# Antibody loop replacements against a bacterial helix-turn-helix domain protein

The target was a bacterial helix-turn-helix domain protein, with this sequence: MSSGAKIKSDSNISLGENIKYFRNIREYSQAYMVKELQLRGCNTTKQSYSKYEKDLAHITATEINAIAEILEIQLDKLFLKKRS

The starting antibody Fv, numbered sequentially along each chain, was: VH: EVKLHQSGAELVNPGASVKISCKAPGYTDPNFLLEWVKQRPGHGLEWIGEIEPYFDVINYNEKFKDKATFTADTSSNTAYMQLSSLTSDDSAVYYCAKGPNHYWGQGTTVTVSS VL: DIELTQSPSSMYASLGERVTITCKASQDARIVLNWFQQKPGKSPKTLIYHTDKLKDGVPSRFSGSGSGQDYSLIISSLEFEDMGIYYCLQAREYPRTFGGGTKLELK

Co-folded model of the target and the binder:
């Protein structure tokens, strides 16, 4: 089920950079994001979330959707192309 | 200390429109979220909505979606709120604030003549 | 919408007194609750964000606490400059909503 499917950043799209940007405009801590993800039933840890923002770990589809909900953005904003 | 600078007071006729400006240093900062707030004497504070001009994220309070329109000019570091179809209920002080409400503009008084 | 109910609506307090102002949310605000001070003729000034985080430059006599639906602003020892109106704001959901305000006057 969720163990097989994950989404990763590539040379054109950094999920981590986009997540970090929208977290910072809300001034949420990473700890806040982890707590909110866990409340939504995600198995996210402090360690895995930190890696997500650095593009060092793949993210489940469920986690990406929950992140967009927490950050109060449309999902497509997480897939914006890397800026210069 | 106020770091956002708003345009001056407006006296307008019913049915007209008014455009309020809000200028901030570092508007091109990718962490810039601007919020608009209405304050009437005896009615407290009301959140009108927000704009993030870098990625063009705009959210309106449903109560104000047909009243207020947000725009921004990133080249001049200026955001705008236009209020349309003005009535006496629109007479208020309007604030811009860098979100999440870190610091506030000095306010713009709009008076709609009766 | 999340409604915020501030208590008291107004109060008198003496210099040096500990002052507590409460903000009760109609739903869980999940700590996304801010406090502002507004003096007559001035724009609001942020004191506390996200329940208990003190904004830079705000005196340490101000503190915040709370969770769920119940939040408080505390002034540990009232000073003359602390007179004004205090507001809470939730930013947990749209629309963002403010409390009705608490007017603090010197006795």
């Amino acid at each position: 089920m969720s163990s097989g499917a994950k989404i990763k950043s590539d040379s054109n799209i950094s999920l981590g950079e986009n997540i970090k940007y929208f977290r910072n405009i809300r001034e949420y801590s990473q700890a806040y994001m982890v707590k909110e993800l866990q409340l939504r039933g995600c198995n996210t840890t402090k360690q895995s979330y930190s890696k997500y923002e650095k593009d060092l770990a793949h993210i489940t589809a469920t986690e990406i959707n929950a992140i967009a909900e927490i950050l109060e953005i449309q999902l497509d904003k997480l897939f914006l192309k890397k800026r210069s | 200390e106020v770091k956002l600078h708003q345009s001056g007071a407006e006296l307008v006729n019913p049915g007209a429109s008014v455009k309020i400006s809000c200028k901030a240093p570092g508007y091109t900062d990718p962490n810039f979220l601007l919020e608009w707030v209405k304050q009437r004497p005896g009615h407290g504070l009301e959140w009108i909505g927000e704009i993030e001009p870098y990625f063009d994220v705009i959210n309106y309070n449903e109560k104000f979606k047909d009243k207020a329109t947000f725009t921004a000019d990133t080249s001049s570091n200026t955001a705008y709120m236009q209020l349309s179809s003005l009535t006496s209920d629109d007479s208020a002080v309007y604030y811009c604030a860098k979100g999440p409400n870190h610091y506030w503009g000095q306010g713009t008084t709009v008076t709609v003549s009766s | 919408d999340i409604e915020l109910t501030q208590s008291p609506s107004s109060m008198y307090a003496s210099l040096g007194e500990r002052v507590t102002i409460t903000c009760k949310a109609s739903q869980d605000a999940r700590i996304v609750l801010n406090w502002f001070q507004q003096k007559p003729g001035k724009s609001p000034k942020t004191l506390i964000y996200h329940t208990d985080k003190l904004k830079d430059g705000v005196p340490s006599r101000f503190s915040g606490s709370g969770s769920g639906q119940d939040y408080s602003l505390i002034i540990s020892s009232l000073e003359f400059e602390d007179m004004g109106i205090y507001y809470c704001l939730q930013a947990r959901e749209y629309p963002r909503t403010f409390g009705g305000g608490t007017k603090l006057e010197l006795k």

All structures, and all gains, losses and ties in binding, were computed rather than measured.

## CDR-H2 and the surface around target Tyr21

The first trial was VH E52T. VH Glu52 hydrogen-bonded to and packed against target Tyr21 (binder residues are marked VH or VL; unmarked ones are the target's). The variant was predicted to bind far more loosely than the reference, the best design so far. No reliable pose emerged, perhaps because threonine was too short to keep the hydrogen bond.

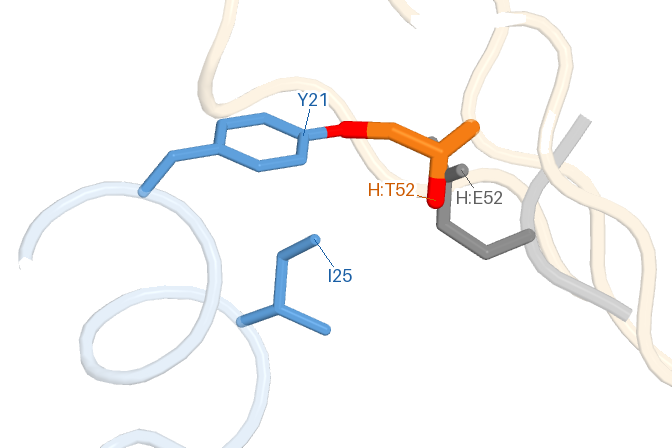
VH E52T near Tyr21 and Ile25, with the old side chain gray, the new one orange and target residues blue. Throughout, dashed lines are the polar contacts of just the one model drawn; the text counts only contacts that most of the models share.

VH F55Y altered a ring that rested against Tyr21, Phe22, Leu80 and Arg83, while its backbone hydrogen-bonded to Lys77. The predicted effect was much weaker binding. The complex could not be modelled with confidence; the added hydroxyl may have been costly in this largely hydrophobic patch.

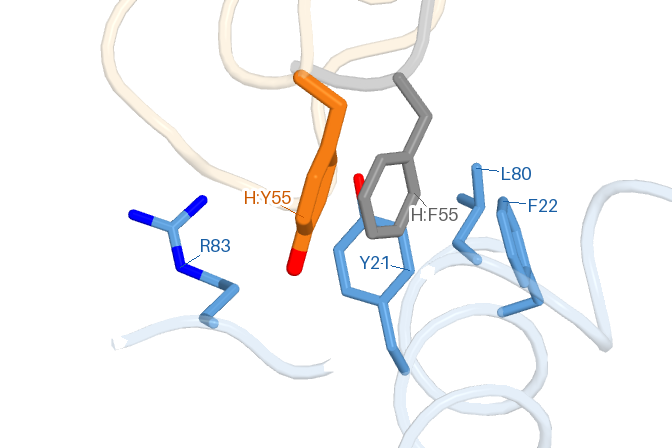
VH F55Y with Tyr21, Phe22, Leu80 and Arg83.

## The light-chain loops and their heavy-chain partners

VH E52T returned alongside VL R30L/V32M. VL Arg30 formed a salt bridge with Glu36 and touched Leu39, but lay near the like-charged Arg40; VL Val32 contacted Tyr28 and Tyr32. This form was predicted to perform worse than the reference. VL Leu30 lay against Tyr32, Lys35, Glu36 and Leu39, and VL Met32 against Tyr32. VH Thr52 only grazed Tyr21 and Ile25, making the lost hydrogen bond a plausible cause.

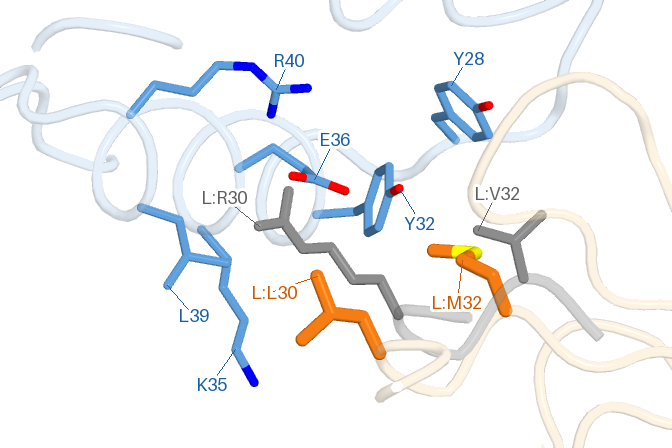
VL R30L/V32M with Tyr28, Tyr32, Lys35, Glu36, Leu39 and Arg40.

The next trial combined VH Y54E with VL Y94V/R96L. VH Tyr54 leaned on Arg83, VL Tyr94 hydrogen-bonded to Arg26 and touched Glu72, and VL Arg96 paired with Glu72 close to Arg26. The variant was modelled to bind much like the reference. VH Glu54 gained a salt bridge to Arg83 and VL Val94 a backbone hydrogen bond to Glu72, while VL Leu96 made no lasting contact. Gains and losses may have cancelled.

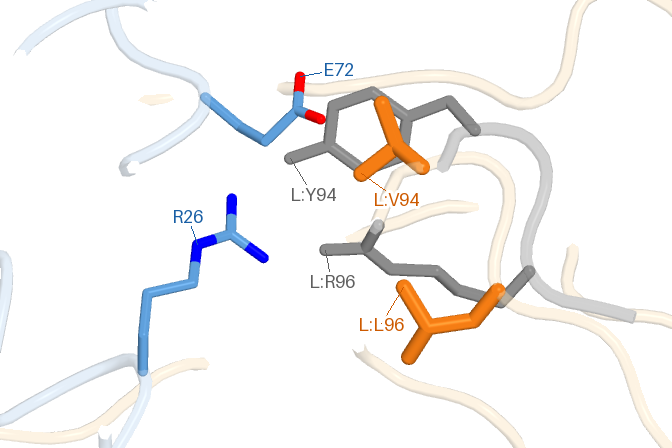
VL Y94V/R96L with Arg26 and Glu72.

VL R30W replaced the arginine beside Glu36, Leu39 and Arg40. Binding was expected to become far weaker. No dependable pose was found. Since leucine had fitted here without the salt bridge, the bulk of tryptophan was the likelier problem.

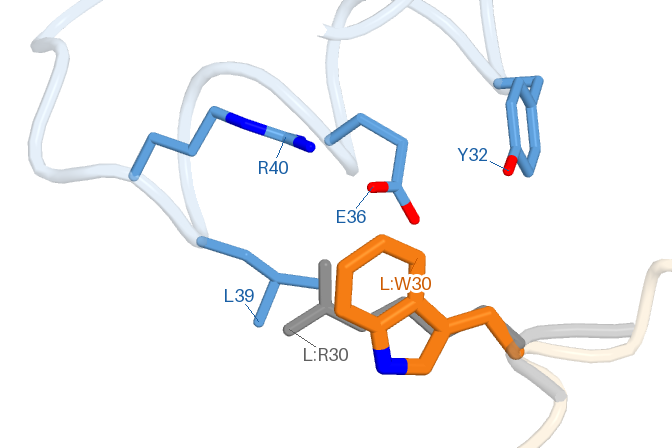
VL R30W laid onto the earlier pose, with Tyr32, Glu36, Leu39 and Arg40.

VH V57T was tried with VL R92K/Y94W. VH Val57 contacted Phe22 and Lys77, VL Arg92 sat near Arg40, and VL Tyr94 met Arg26 and Glu72. Predicted performance was on a par with the reference. VH Thr57 barely reached its partners, VL Lys92 brushed Glu72, and VL Trp94 kept only the Glu72 packing, suggesting that the lost contacts were dispensable or offset.

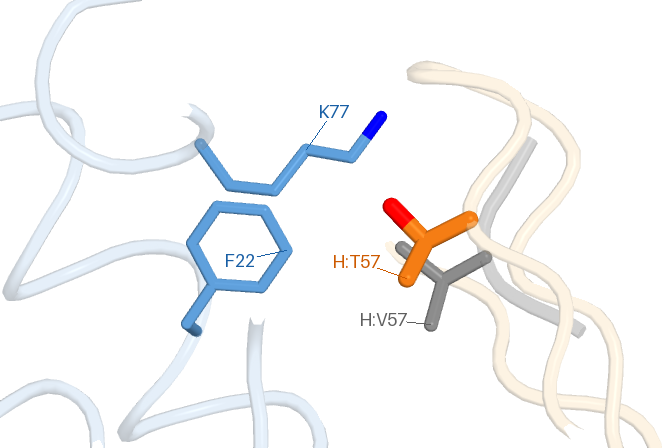
VH V57T with Phe22 and Lys77.

VL V32M alone lengthened the side chain facing Tyr28 and Tyr32. The variant was predicted to bind about as tightly as the reference. Methionine touched the same two rings, so either hydrophobic residue apparently served.

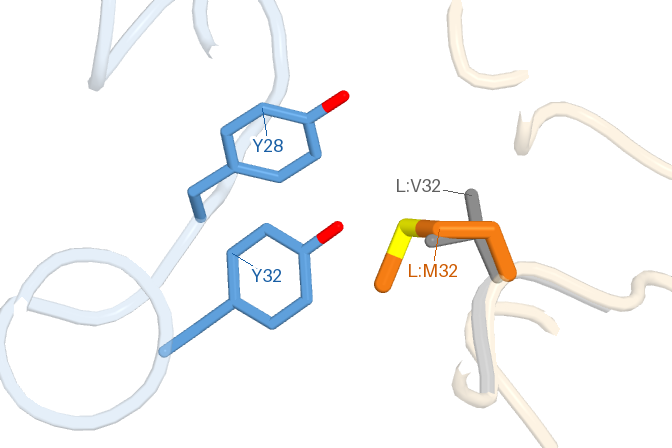
VL V32M with Tyr28 and Tyr32.

VH P100N was then joined to VL R30L/V32M. VH Pro100 rested on Arg26 and Glu27, while the two VL residues faced the stretch from Tyr28 to Arg40. The predicted effect was stronger binding, and this became the reference. VH Asn100 kept proline's contacts and added a hydrogen bond to the Ile25 backbone. VL Leu30 spread across Tyr32, Lys35, Glu36 and Leu39, and VL Arg92 took over the Glu36 salt bridge, no longer crowding Arg40. Better hydrogen bonding and charge placement may both have helped, but neither VH P100N nor VL R30L was tested alone.

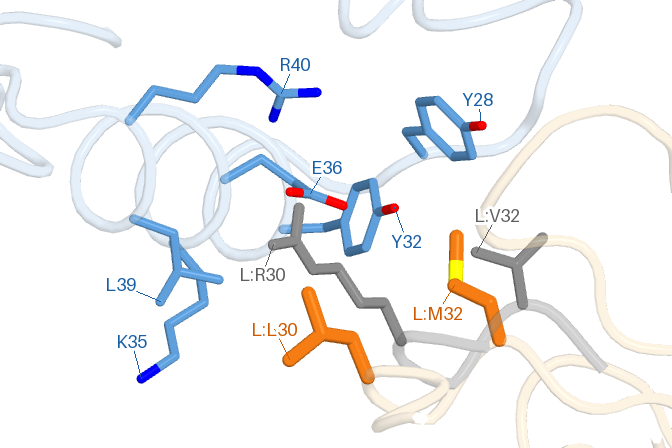
VL R30L/V32M with Tyr28, Tyr32, Lys35, Glu36, Leu39 and Arg40.

## The heavy-chain face along target Tyr21 to Arg26

VH L33W enlarged a leucine that only skimmed Ile25 and Arg26. This form was predicted to perform far worse than the reference. It gave no trustworthy pose, possibly because the gap could not hold an indole ring.

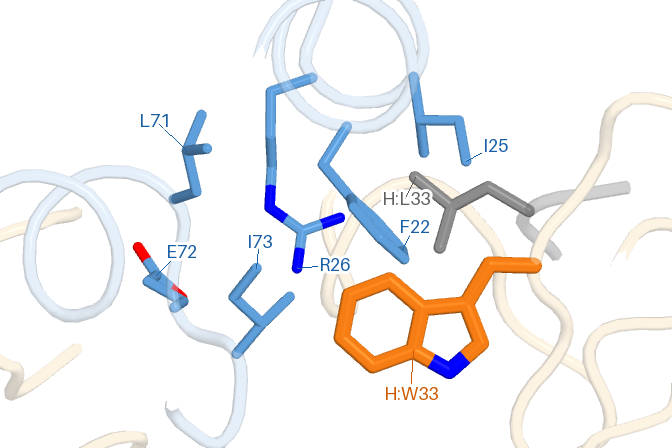
VH L33W with Phe22, Ile25, Arg26, Leu71, Glu72 and Ile73.

VH E50R/E52S with VL R92K changed three polar contacts: the VH Glu50 salt bridge to Arg26, the VH Glu52 hydrogen bond to Tyr21, and the VL Arg92 salt bridge to Glu36. The variant was expected to bind far more loosely, and no convincing pose resulted. Placing arginine opposite Arg26 probably introduced repulsion, though the other replacements could share the blame.

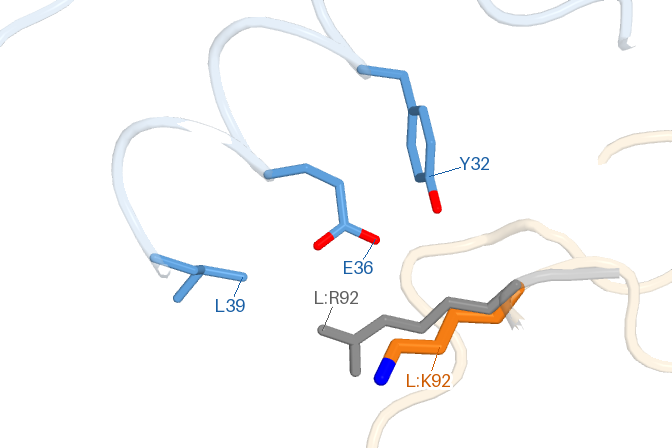
VL R92K laid onto the earlier pose, with Tyr32, Glu36 and Leu39.

VH F55W enlarged the ring seated against Tyr21, Phe22 and Leu80. Predicted binding became much weaker. The pose was again uncertain, and tryptophan may simply have been too large for the patch.

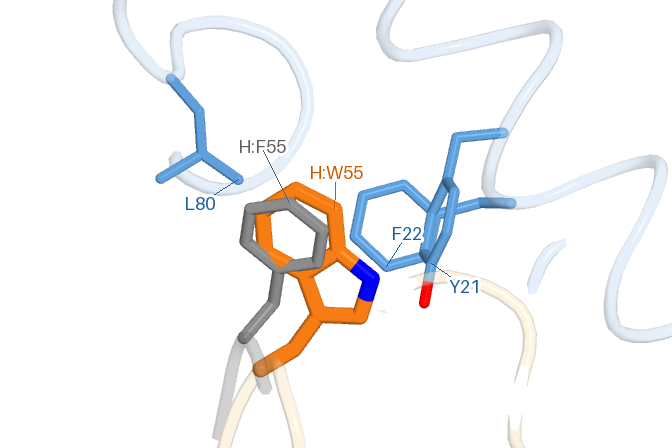
VH F55W laid onto the earlier pose, with Tyr21, Phe22 and Leu80.

VH F55Y revisited that patch together with VL A91P/Y94V. VL Ala91 scarcely touched Tyr28, and VL Tyr94 contacted Arg26 and Glu72. The computed performance was far below the reference, with no reliable pose. VH F55Y had done similarly alone, although proline could also have strained CDR-L3.

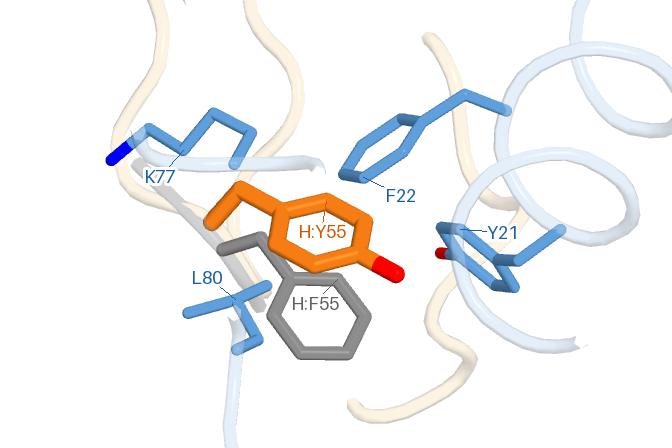
VH F55Y laid onto the earlier pose, with Tyr21, Phe22, Lys77 and Leu80.

## CDR-L3 and the heavy-chain loops

The next trial paired VH Y54F with VL R92H/Y94R. In the reference, these positions bonded to Arg83, Glu36 and Arg26, respectively. The variant was predicted to bind more loosely. VL His92 hydrogen-bonded to Tyr32, but all three earlier bonds disappeared and VL Arg94 brought positive charge near Arg26. Any of these losses, or the repulsion, could have contributed.

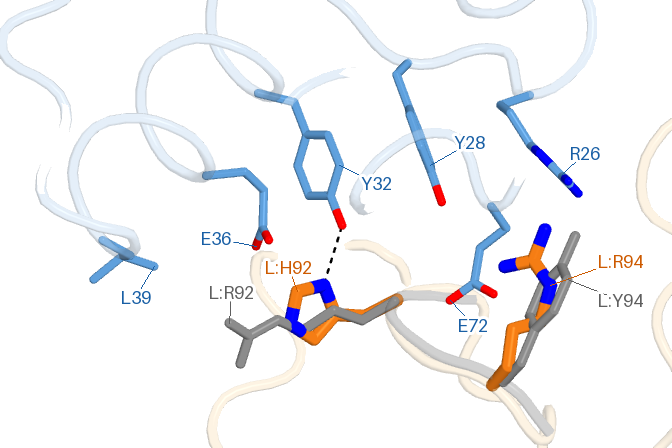
VL R92H/Y94R with Arg26, Tyr28, Tyr32, Glu36, Leu39 and Glu72.

VL E93R reversed the charge of a residue with no steady target contact. The computed effect was stronger binding, so the replacement was carried forward. VL Arg93 merely sat near the like-charged Arg40, so the contacts did not explain the gain.

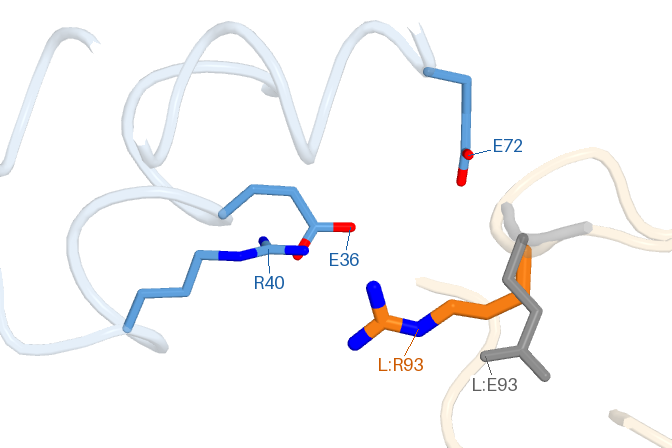
VL E93R with Glu36, Arg40 and Glu72.

VH P30T replaced a proline whose backbone hydrogen-bonded to Tyr21. This form was modelled to perform on a par with the reference. Threonine made no persistent contact, but neighboring VH Asn31 traded packing on Tyr21 for a hydrogen bond to the Ile25 backbone, perhaps compensating.

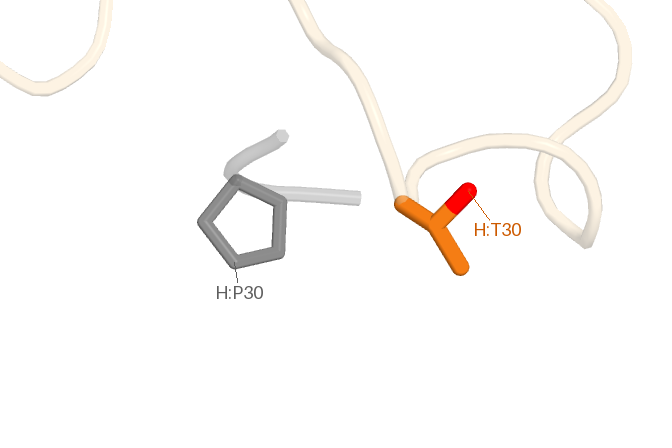
VH P30T, with the old binder laid onto the new pose and no target residue close enough to draw.

VH L33F put a ring where leucine lightly touched Ile25 and Arg26. The variant was predicted to bind more loosely than the reference. Phenylalanine packed against both, but VH Asn100 lost its Ile25 hydrogen bond and its Arg26 contact. As with tryptophan, bulk seemed costly, here by displacing a useful neighbor.

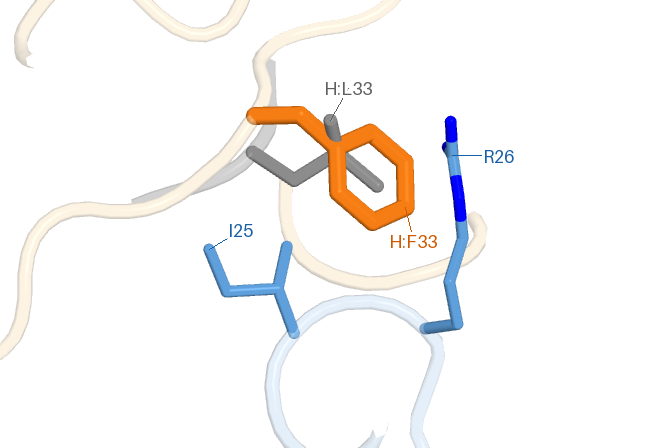
VH L33F with Ile25 and Arg26.

VL Y94V, now alone, removed the tyrosine that hydrogen-bonded to Arg26 and touched Glu72. Binding was expected to strengthen, and the variant became the reference. Valine kept the Glu72 packing and added a backbone hydrogen bond to it, while the VL Arg92 backbone bonded to Tyr28. The smaller side chain may have let the loop settle closer, a benefit that companion replacements could have masked earlier.

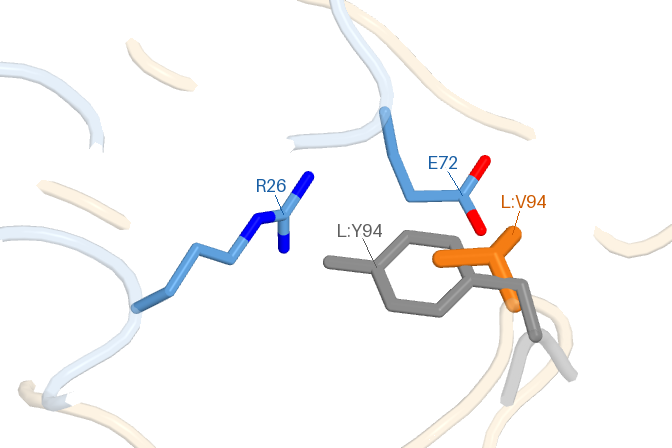
VL Y94V with Arg26 and Glu72.

VH F55Y/G99R was combined with VL R96K. VH Phe55 occupied its hydrophobic patch, VH Gly99 hardly reached Glu27, and VL Arg96 lay near Arg26. Predicted performance matched the reference, which was retained. VH Tyr55 kept most of phenylalanine's contacts, so tyrosine could fit in this setting, and VL Lys96 stayed near Arg26. VH Arg99 formed a salt bridge with Glu27, possibly offset by the loss of hydrogen bonds from VH Asn100 and VH His102.

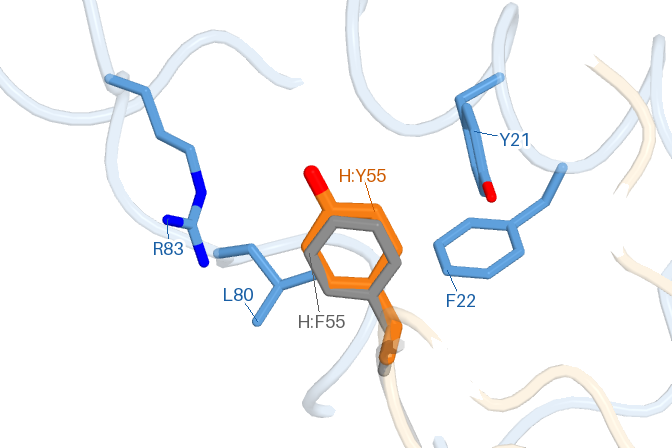
VH F55Y with Tyr21, Phe22, Leu80 and Arg83.

## The interface as a whole

The best design carried VH P100N and VL R30L/V32M/E93R/Y94V. It had a confidently modelled interface and was predicted to bind far better than the starting antibody.

Its sequence was: VH: EVKLHQSGAELVNPGASVKISCKAPGYTDPNFLLEWVKQRPGHGLEWIGEIEPYFDVINYNEKFKDKATFTADTSSNTAYMQLSSLTSDDSAVYYCAKGNNHYWGQGTTVTVSS VL: DIELTQSPSSMYASLGERVTITCKASQDALIMLNWFQQKPGKSPKTLIYHTDKLKDGVPSRFSGSGSGQDYSLIISSLEFEDMGIYYCLQARRVPRTFGGGTKLELK

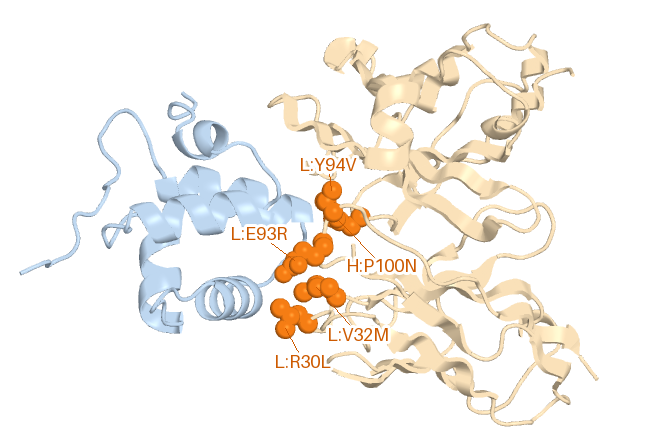
The final complex, with the target pale blue, the binder pale orange and side chains that differ from the start as orange spheres.

On the heavy chain, the predictions favored phenylalanine at VH 55 against Tyr21, Phe22 and Leu80, with glutamates at VH 52 for Tyr21 and VH 50 for Arg26. The best design also used asparagine at VH 100 to reach the Ile25 backbone, and histidine at VH 102 to bond with Glu27.

On the light chain, they favored leucine at VL 30, valine or methionine at VL 32 against the two tyrosines, and arginine at VL 92 for Glu36. Valine at VL 94 and arginine at VL 93 each helped alone, the latter for no evident reason.

The predictions argued against aromatic bulk at VH 33, tryptophan at VH 55 or VL 30, and a shorter side chain at VH 52. Tyrosine at VH 55 was tolerated in only one combination, and arginine facing Arg26 from VH 50 or VL 94 appeared only in designs predicted to bind more weakly.